The target is a minor tail protein, a component of a bacteriophage tail. Its binding site combines helical surfaces, exposed strands and the loops between them.

Target sequence: MTTPKRYRKKPVEIEAMQWDGTAAGATPIINWVLENDGNAVLQCADPVRCEENAGDCPHWLTIRTLEGDMRTPWGGWVIRGVKGEFYPCKPDIFAETYDDPEDDDPLLAVRRAEQRLVEARQNLARVNQENDQ

The starting design was a helical minibinder of 74 residues: GDDDDDDDEKKAKKKKKAVESAINFVDSTDKLSDSDKKSARIQIRSLLNLQLSSALFYLQLDRIMSLMQKKIHR

Predicted structure:
């Protein structure tokens, strides 16, 4: 047991909201998280200066978990995982990891299905050739 | 000087009192499930260990209390 074994992740759908980095934009995200038994809050980098400057200070959108506090980056996402847990995600990681299932051009959907079929047939043909060797 | 320190102490004491009052309400109601009470207590108590301006502190507490009232009346 000295080397890693390869596994493929099962496909899942999640819910997520993108934070624009503003206090106003954080409000619907915080309400969503709180309504679903999570814990999210807008935090001040400097609470004294925030009070003195009428809220004009750097803020962090903090997701509080049993494992600790995680900050959502500006432009990042708050994700509700499959077990109902909330966590932040960097915008580049989100774009790389998730698609909008409703953002389908029907023509593109057909093309994706055709490509999946082509790949499956190629895999079958490869397996059959290996067996003939 | 020291009056700034006194103001911060008074603000912190007021915030602790607000959290204690909210927790007492959660503990005393019979109109929330144990799961909802646990969630609310975690959300409320967490406010005391965050870097929050007073405006954000009371806004967040009000959000939590408003949500709890919605759950009671649902």
């Amino acid at each position: 047991m000295t080397t890693p074994k390869r596994y493929r992740k099962k496909p899942v759908e999640i819910e997520a909201m993108q934070w624009d980095g503003t206090a106003a934009g954080a409000t619907p995200i915080i309400n969503w998280v709180l309504e679903n038994d999570g814990n999210a809050v807008l935090q001040c980098a400097d609470p004294v200066r925030c009070e003195e400057n009428a809220g004009d200070c750097p803020h962090w959108l903090t997701i509080r978990t049993l494992e600790g506090d995680m900050r959502t980056p500006w432009g990042g996402w708050v994700i509700r995982g499959v077990k109902g847990e909330f966590y932040p995600c960097k915008p580049d990681i989100f774009a790389e990891t998730y698609d909008d299932p409703e953002d389908d051009d029907p023509l593109l959907a057909v093309r994706r299905a055709e490509q999946r079929l082509v790949e499956a047939r190629q895999n079958l043909a490869r397996v059959n050739q290996e067996n003939d060797q | 000087g020291d009056d700034d320190d006194d103001d911060d102490e008074k603000k912190a004491k007021k915030k602790k009192k607000a959290v204690e009052s909210a927790i007492n309400f959660v503990d005393s109601t019979d109109k929330l499930s144990d799961s909802d009470k646990k969630s609310a207590r975690i959300q409320i108590r967490s406010l005391l260990n965050l870097q929050l301006s007073s405006a954000l502190f009371y806004l967040q507490l009000d959000r939590i209390m408003s949500l709890m009232q919605k759950k009671i009346h649902r």

The binder's second and third helices, and the loop joining them, faced the site. Each trial mutated the parent, meaning the best design so far, and was compared with it. All structures and binding outcomes here were computed predictions, not measurements.

## Trial 1

Gln51→Asn, Ser54→Asn, Arg63→Ile and Lys71→Phe were together predicted to be detrimental to binding. On the third helix, Arg63 had hydrogen-bonded to target Thr27, whereas isoleucine could only rest against that surface. Binder Ser39 also lost its hold on target Asp37. These losses may have outweighed a new salt bridge from binder Lys70 to target Glu35.

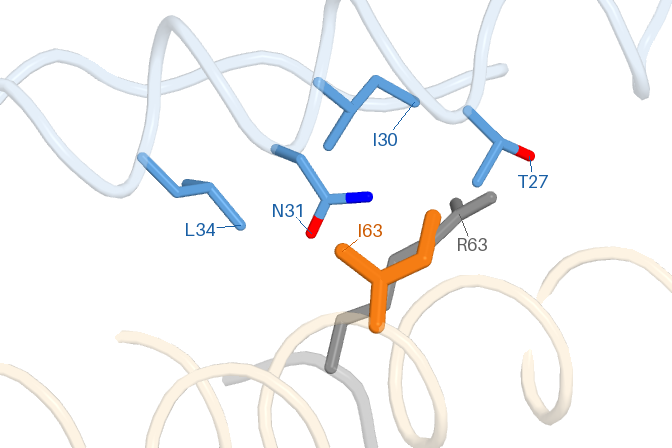
Arg63→Ile, with the old side chain in gray, the new in orange, and target Thr27, Ile30, Asn31 and Leu34 in blue. Only one of the repeated predictions is pictured each time, with dashes for its possible hydrogen bonds; the description keeps to bonds found in a majority of the models.

## Trial 2

Ser53→Asp, Ser54→Pro, Leu56→Gly and Arg63→Gln produced far looser predicted binding than the parent. The variant could not be placed reliably on the target. Leu56 had lain against target Leu42 and Cys44, and glycine, which lacks a side chain and tends to destabilize helices, was one plausible cause.

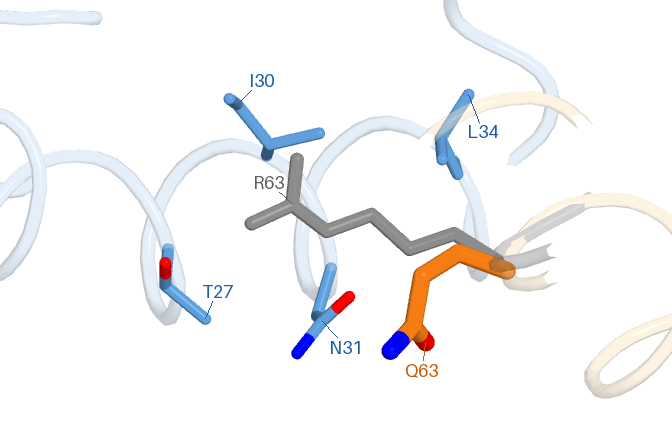
Arg63→Gln, overlaid on the parent's pose, near target Thr27 and Ile30.

## Trial 3

For the binder carrying Gln60→Met, modelled association was strongly disfavored. From the third helix, Gln60 had touched target Val41 and hydrogen-bonded to the backbone of target Ala40. Methionine has similar reach but no amide, so the loss of a dependable pose suggested that this hydrogen bond mattered.

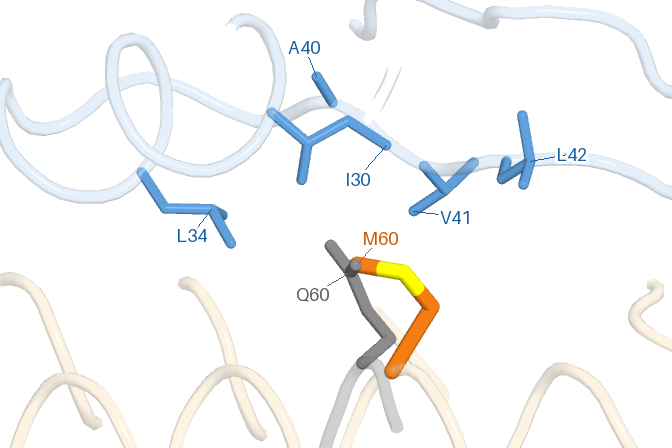
Gln60→Met beside target Ala40, Val41 and Leu42.

## Trial 4

The prediction for Ser53→Lys was severely impaired binding. This small loop serine had sat against target Cys50. A long, charged lysine may not have fitted there, although no clear binding mode emerged to confirm it.

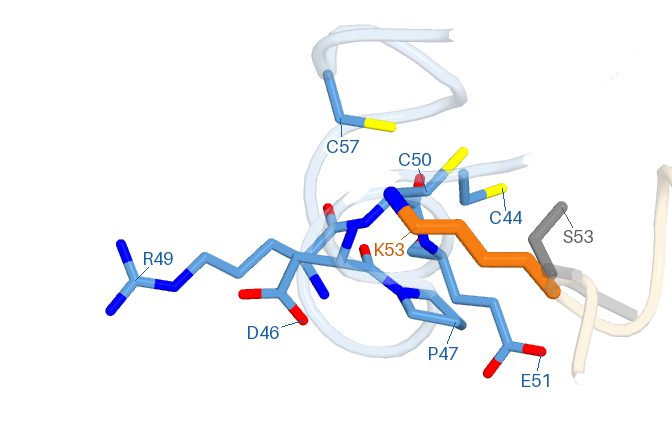
Ser53→Lys, overlaid on the parent's pose, near target Pro47, Cys50 and Glu51.

## Trial 5

With Leu52→Phe applied, expected binding was greatly reduced. The loop leucine had nestled against target Val41 and Gln43, and the variant's placement was uncertain. Since both side chains are hydrophobic, the ring's bulk or shape was the likelier problem.

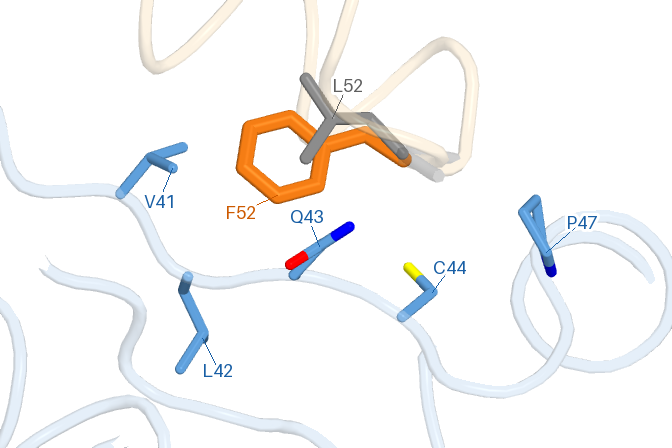
Leu52→Phe, overlaid on the parent's pose, near target Val41 and Gln43.

## Trial 6

Leu50→His was predicted to be about neutral for binding. In the loop, leucine had contacted target Val41 and Arg64, while histidine met target Val41 and Gln43 and hydrogen-bonded to Asp69. Binder Ser46 and Asn49 lost their bonds to target Arg64, perhaps cancelling the gain. The parent was retained.

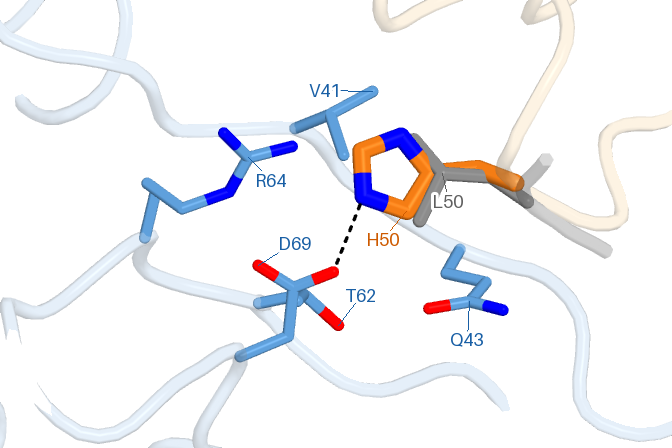
Leu50→His among target Val41, Gln43, Arg64 and Asp69.

## Trial 7

Asp36→Glu, Leu50→Lys, Leu52→Phe and Leu67→Ile gave much looser computed binding. There was no trustworthy complex to inspect. Both loop leucines that had covered target Val41 were replaced, and Phe52, already unfavorable alone, may have been enough to explain the result.

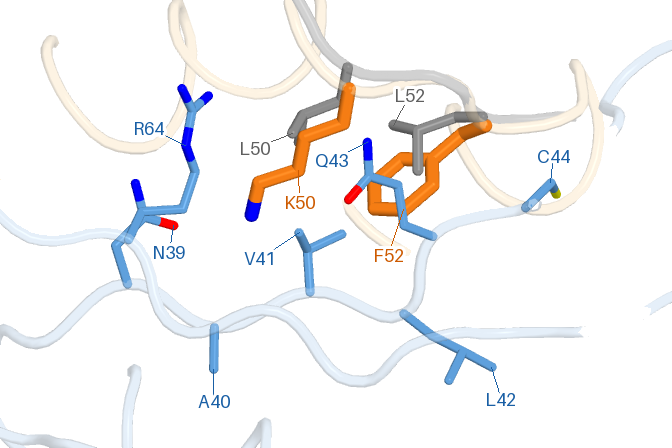
Leu50→Lys and Leu52→Phe, overlaid on the parent's pose, near target Val41, Gln43 and Arg64.

## Trial 8

With Asp36→Pro, Ser39→Phe, Arg63→Ser and Leu67→Ile, predicted association was heavily disfavored. Ser39 and Arg63 had tied the two helices to target Asp37 and Thr27, respectively. Phenylalanine lacks the hydroxyl and serine lacks arginine's reach, so both hydrogen bonds were plausibly lost, though the pose remained unresolved.

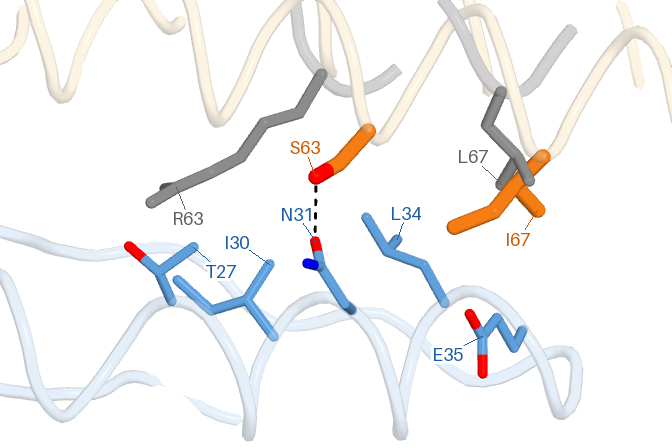
Arg63→Ser and Leu67→Ile along target Thr27, Ile30, Leu34 and Glu35.

## Trial 9

For Leu52→Trp, Ser53→Trp, Gln60→Ala and Leu67→Arg, modelling indicated sharply impaired binding. No convincing arrangement was found. Two large rings probably crowded the loop, while alanine removed the amide that had bonded to target Ala40.

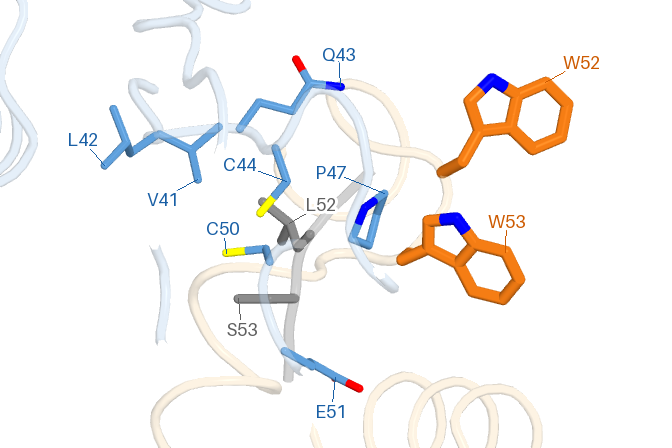
Leu52→Trp and Ser53→Trp, overlaid on the parent's pose, near target Val41, Gln43 and Cys50.

## Trial 10

With Leu50→Tyr applied, predicted binding was enhanced. Tyrosine kept leucine's contact with target Val41, spread onto Gln43 and Asp69, and hydrogen-bonded to target Arg64 and Asp69. As with histidine, binder Ser46 and Asn49 gave up their bonds to target Arg64, but tyrosine supplied a replacement, which may explain the difference. This variant became the parent.

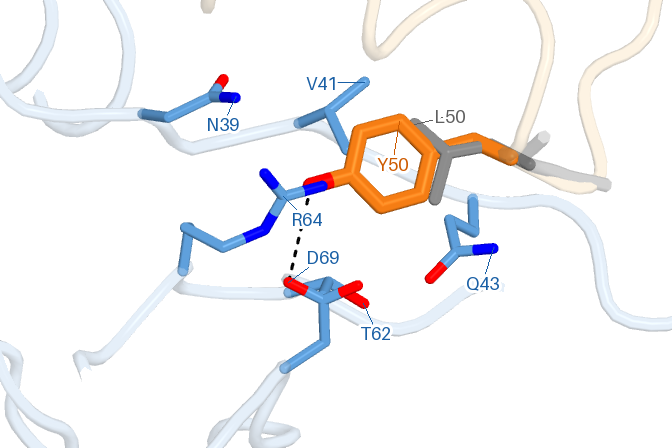
Leu50→Tyr among target Val41, Gln43, Arg64 and Asp69.

## Trial 11

Gln43→Asn, Gln51→Asn, Ser54→His and Ile64→Val in the binder were computed to be detrimental. On the second helix, the shorter Asn43 lost a hydrogen bond to the backbone of target Leu34 but gained one to target Asn39. Val64 still touched target Leu34, and Asn51 added bonds to target Cys44, so the contacts did not clearly explain the decline.

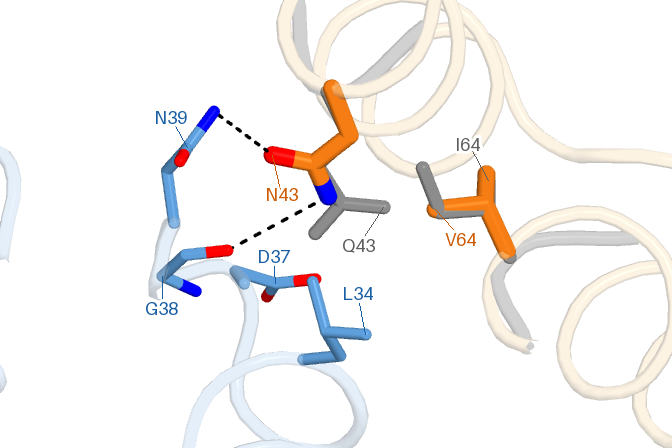
Binder Gln43→Asn and Ile64→Val around target Leu34, Gly38 and Asn39.

## Trial 12

Ile42→Val, Gln51→Asn, Gln60→Asn and Arg63→Lys produced looser modelled binding than the parent. Lys63 preserved arginine's contacts with target Thr27 and Ile30, while Asn60 bonded to the target backbone at Leu42 instead of Ala40. That shift was a possible cause, but this trial did not isolate it.

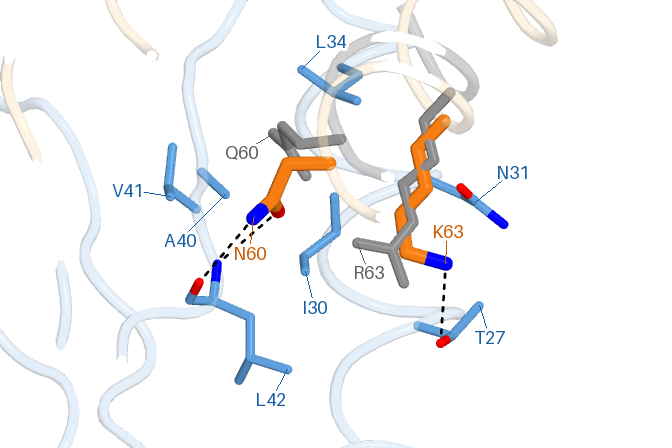
Arg63→Lys and Gln60→Asn near target Thr27, Ile30, Ala40 and Leu42.

## Trial 13

For the binder carrying Ser39→Thr, Leu52→Val, Leu67→Val and Lys70→Arg, predicted association was favored over the parent. Late in the third helix, Arg70 formed a salt bridge with target Glu35, where lysine had made no lasting contact. Thr39 still touched target Asp37 without serine's hydrogen bond, Val52 kept target Gln43 but left Val41, and Val67 stayed against target Leu34 and Glu35. The salt bridge may have helped, though no mutation was tested alone. All four were carried forward.

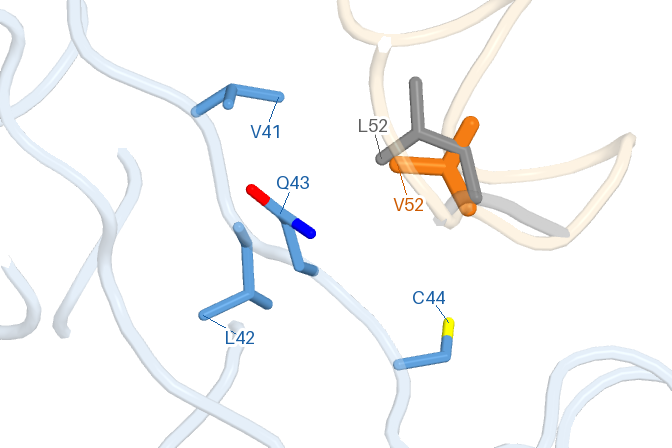
Leu52→Val beside target Val41 and Gln43.

## Trial 14

The computed result for Ile42→Phe, Gln51→Arg, Ser54→Thr and Arg63→Asp was greatly impaired binding. The short, acidic Asp63 lost the hydrogen bond to target Thr27 and only grazed that helix. Arg51 dropped one of the bonds that Gln51 made to target Cys44 in the new parent, and binder Gln43 lost its bond to target Leu34. Added contact between Phe42 and target Asn39 and Arg64 apparently could not compensate.

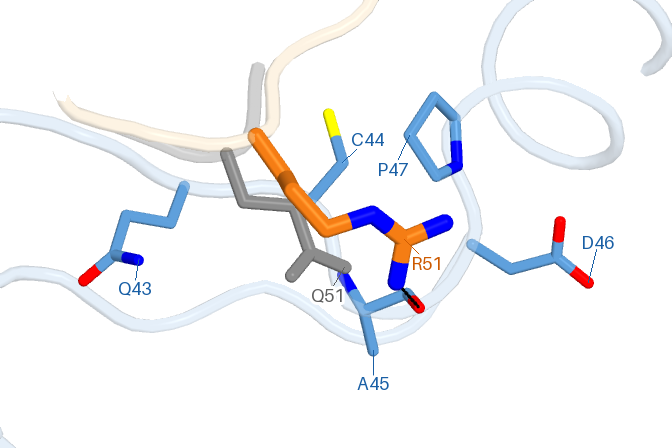
Gln51→Arg beside target Cys44, Ala45 and Pro47.

## Trial 15

With Gln60→Asn applied alone, expected binding was sharply reduced. The amide again switched from target Ala40 to Leu42, and binder Gln51 lost its side-chain bonds to the backbone of target Cys44 and Ala45. Shortening one side chain by a single carbon thus seemed to disturb the fit farther along the strand.

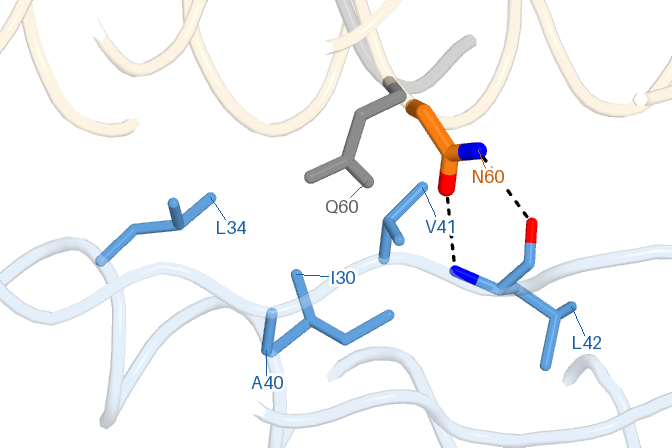
Gln60→Asn beside target Ala40, Val41 and Leu42.

## Trial 16

Asp36→Asn, Thr39→Ile, Gln60→Val and Arg63→Tyr were predicted to be highly detrimental. Neutralizing Asp36 could in principle have eased repulsion from target Asp37, but the side chains bonding to target Ala40 and Thr27 were replaced too. Without a reliable structure, those replacements remained only suspects.

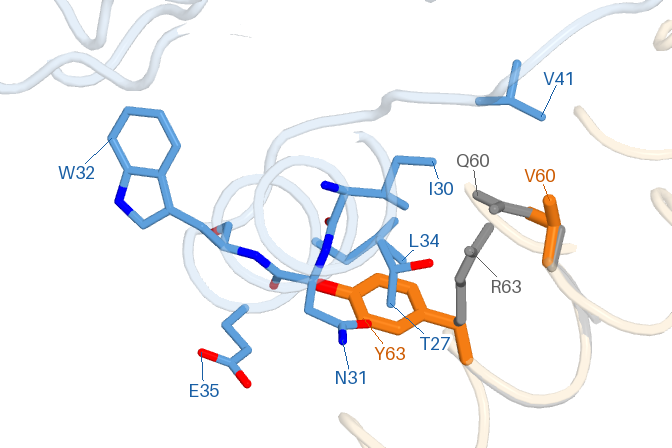
Gln60→Val and Arg63→Tyr, overlaid on the parent's pose, near target Thr27, Ile30 and Val41.

## Trial 17

Thr39→Glu, Tyr50→Phe, Ser53→Ala and Val67→Thr produced far looser predicted binding. Lacking the hydroxyl, Phe50 lost the hydrogen bond to target Arg64 and the contact with Asp69. Glu39 placed a negative charge against target Asp37, and binder Gln51 lost contacts with target Cys44, Ala45 and Pro47. Any of these could have contributed.

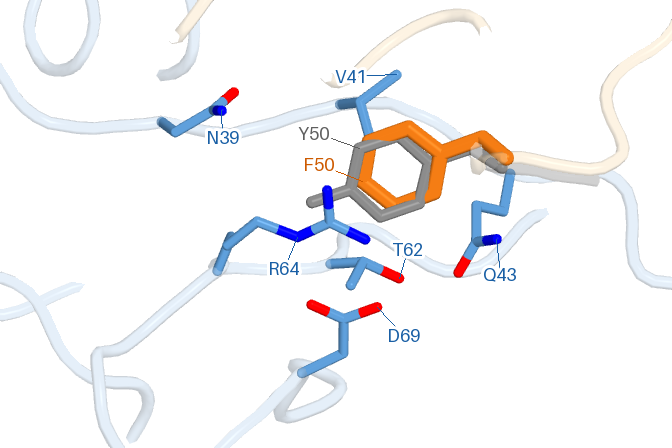
Tyr50→Phe among target Val41, Gln43, Arg64 and Asp69.

## The resulting design

The best design came from trial 13 and carried Ser39→Thr, Leu50→Tyr, Leu52→Val, Leu67→Val and Lys70→Arg. It had a confidently modelled interface and was predicted to bind better than the starting design.

Final sequence: GDDDDDDDEKKAKKKKKAVESAINFVDSTDKLSDSDKKTARIQIRSLLNYQVSSALFYLQLDRIMSVMQRKIHR

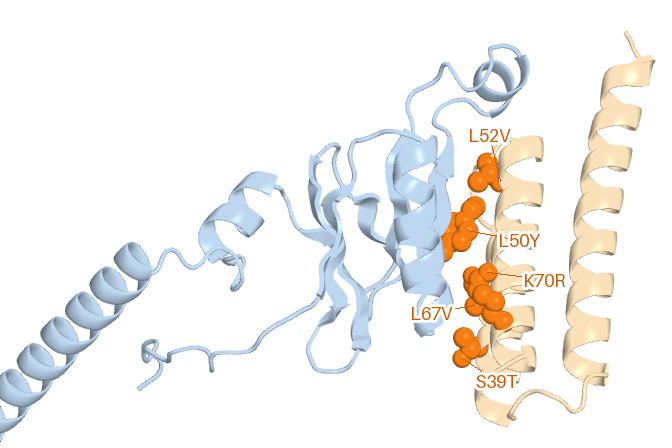
The final complex, with the target in pale blue, the binder in pale orange and the side chains that differ from the start as orange spheres.

Against this target, the predictions favored polar groups with enough reach to engage the strands. The clearest cases were binder Gln60, bonding to the backbone of target Ala40, and Tyr50, whose ring covered target Val41 and Gln43 while its hydroxyl could engage Arg64. The rest of the favored loop had Gln51 along the target backbone, a modest aliphatic residue at 52 and a small serine at 53.

On the binder's helices, the preferred design placed hydrophobic Leu56 against target Leu42 and Cys44, and Ile64 and Val67 against target Leu34. Around them, binder Gln43 bonded to the target backbone, Arg63 reached target Thr27, and Arg70 and Lys71 paired with target Glu35 and Asp37. These positions were only changed in groups, so their individual worth was less certain.

The predictions argued most directly against phenylalanine at binder position 52, lysine at 53, and methionine or asparagine at 60. More tentatively, they discouraged replacing Arg63 or removing the hydroxyl of Tyr50.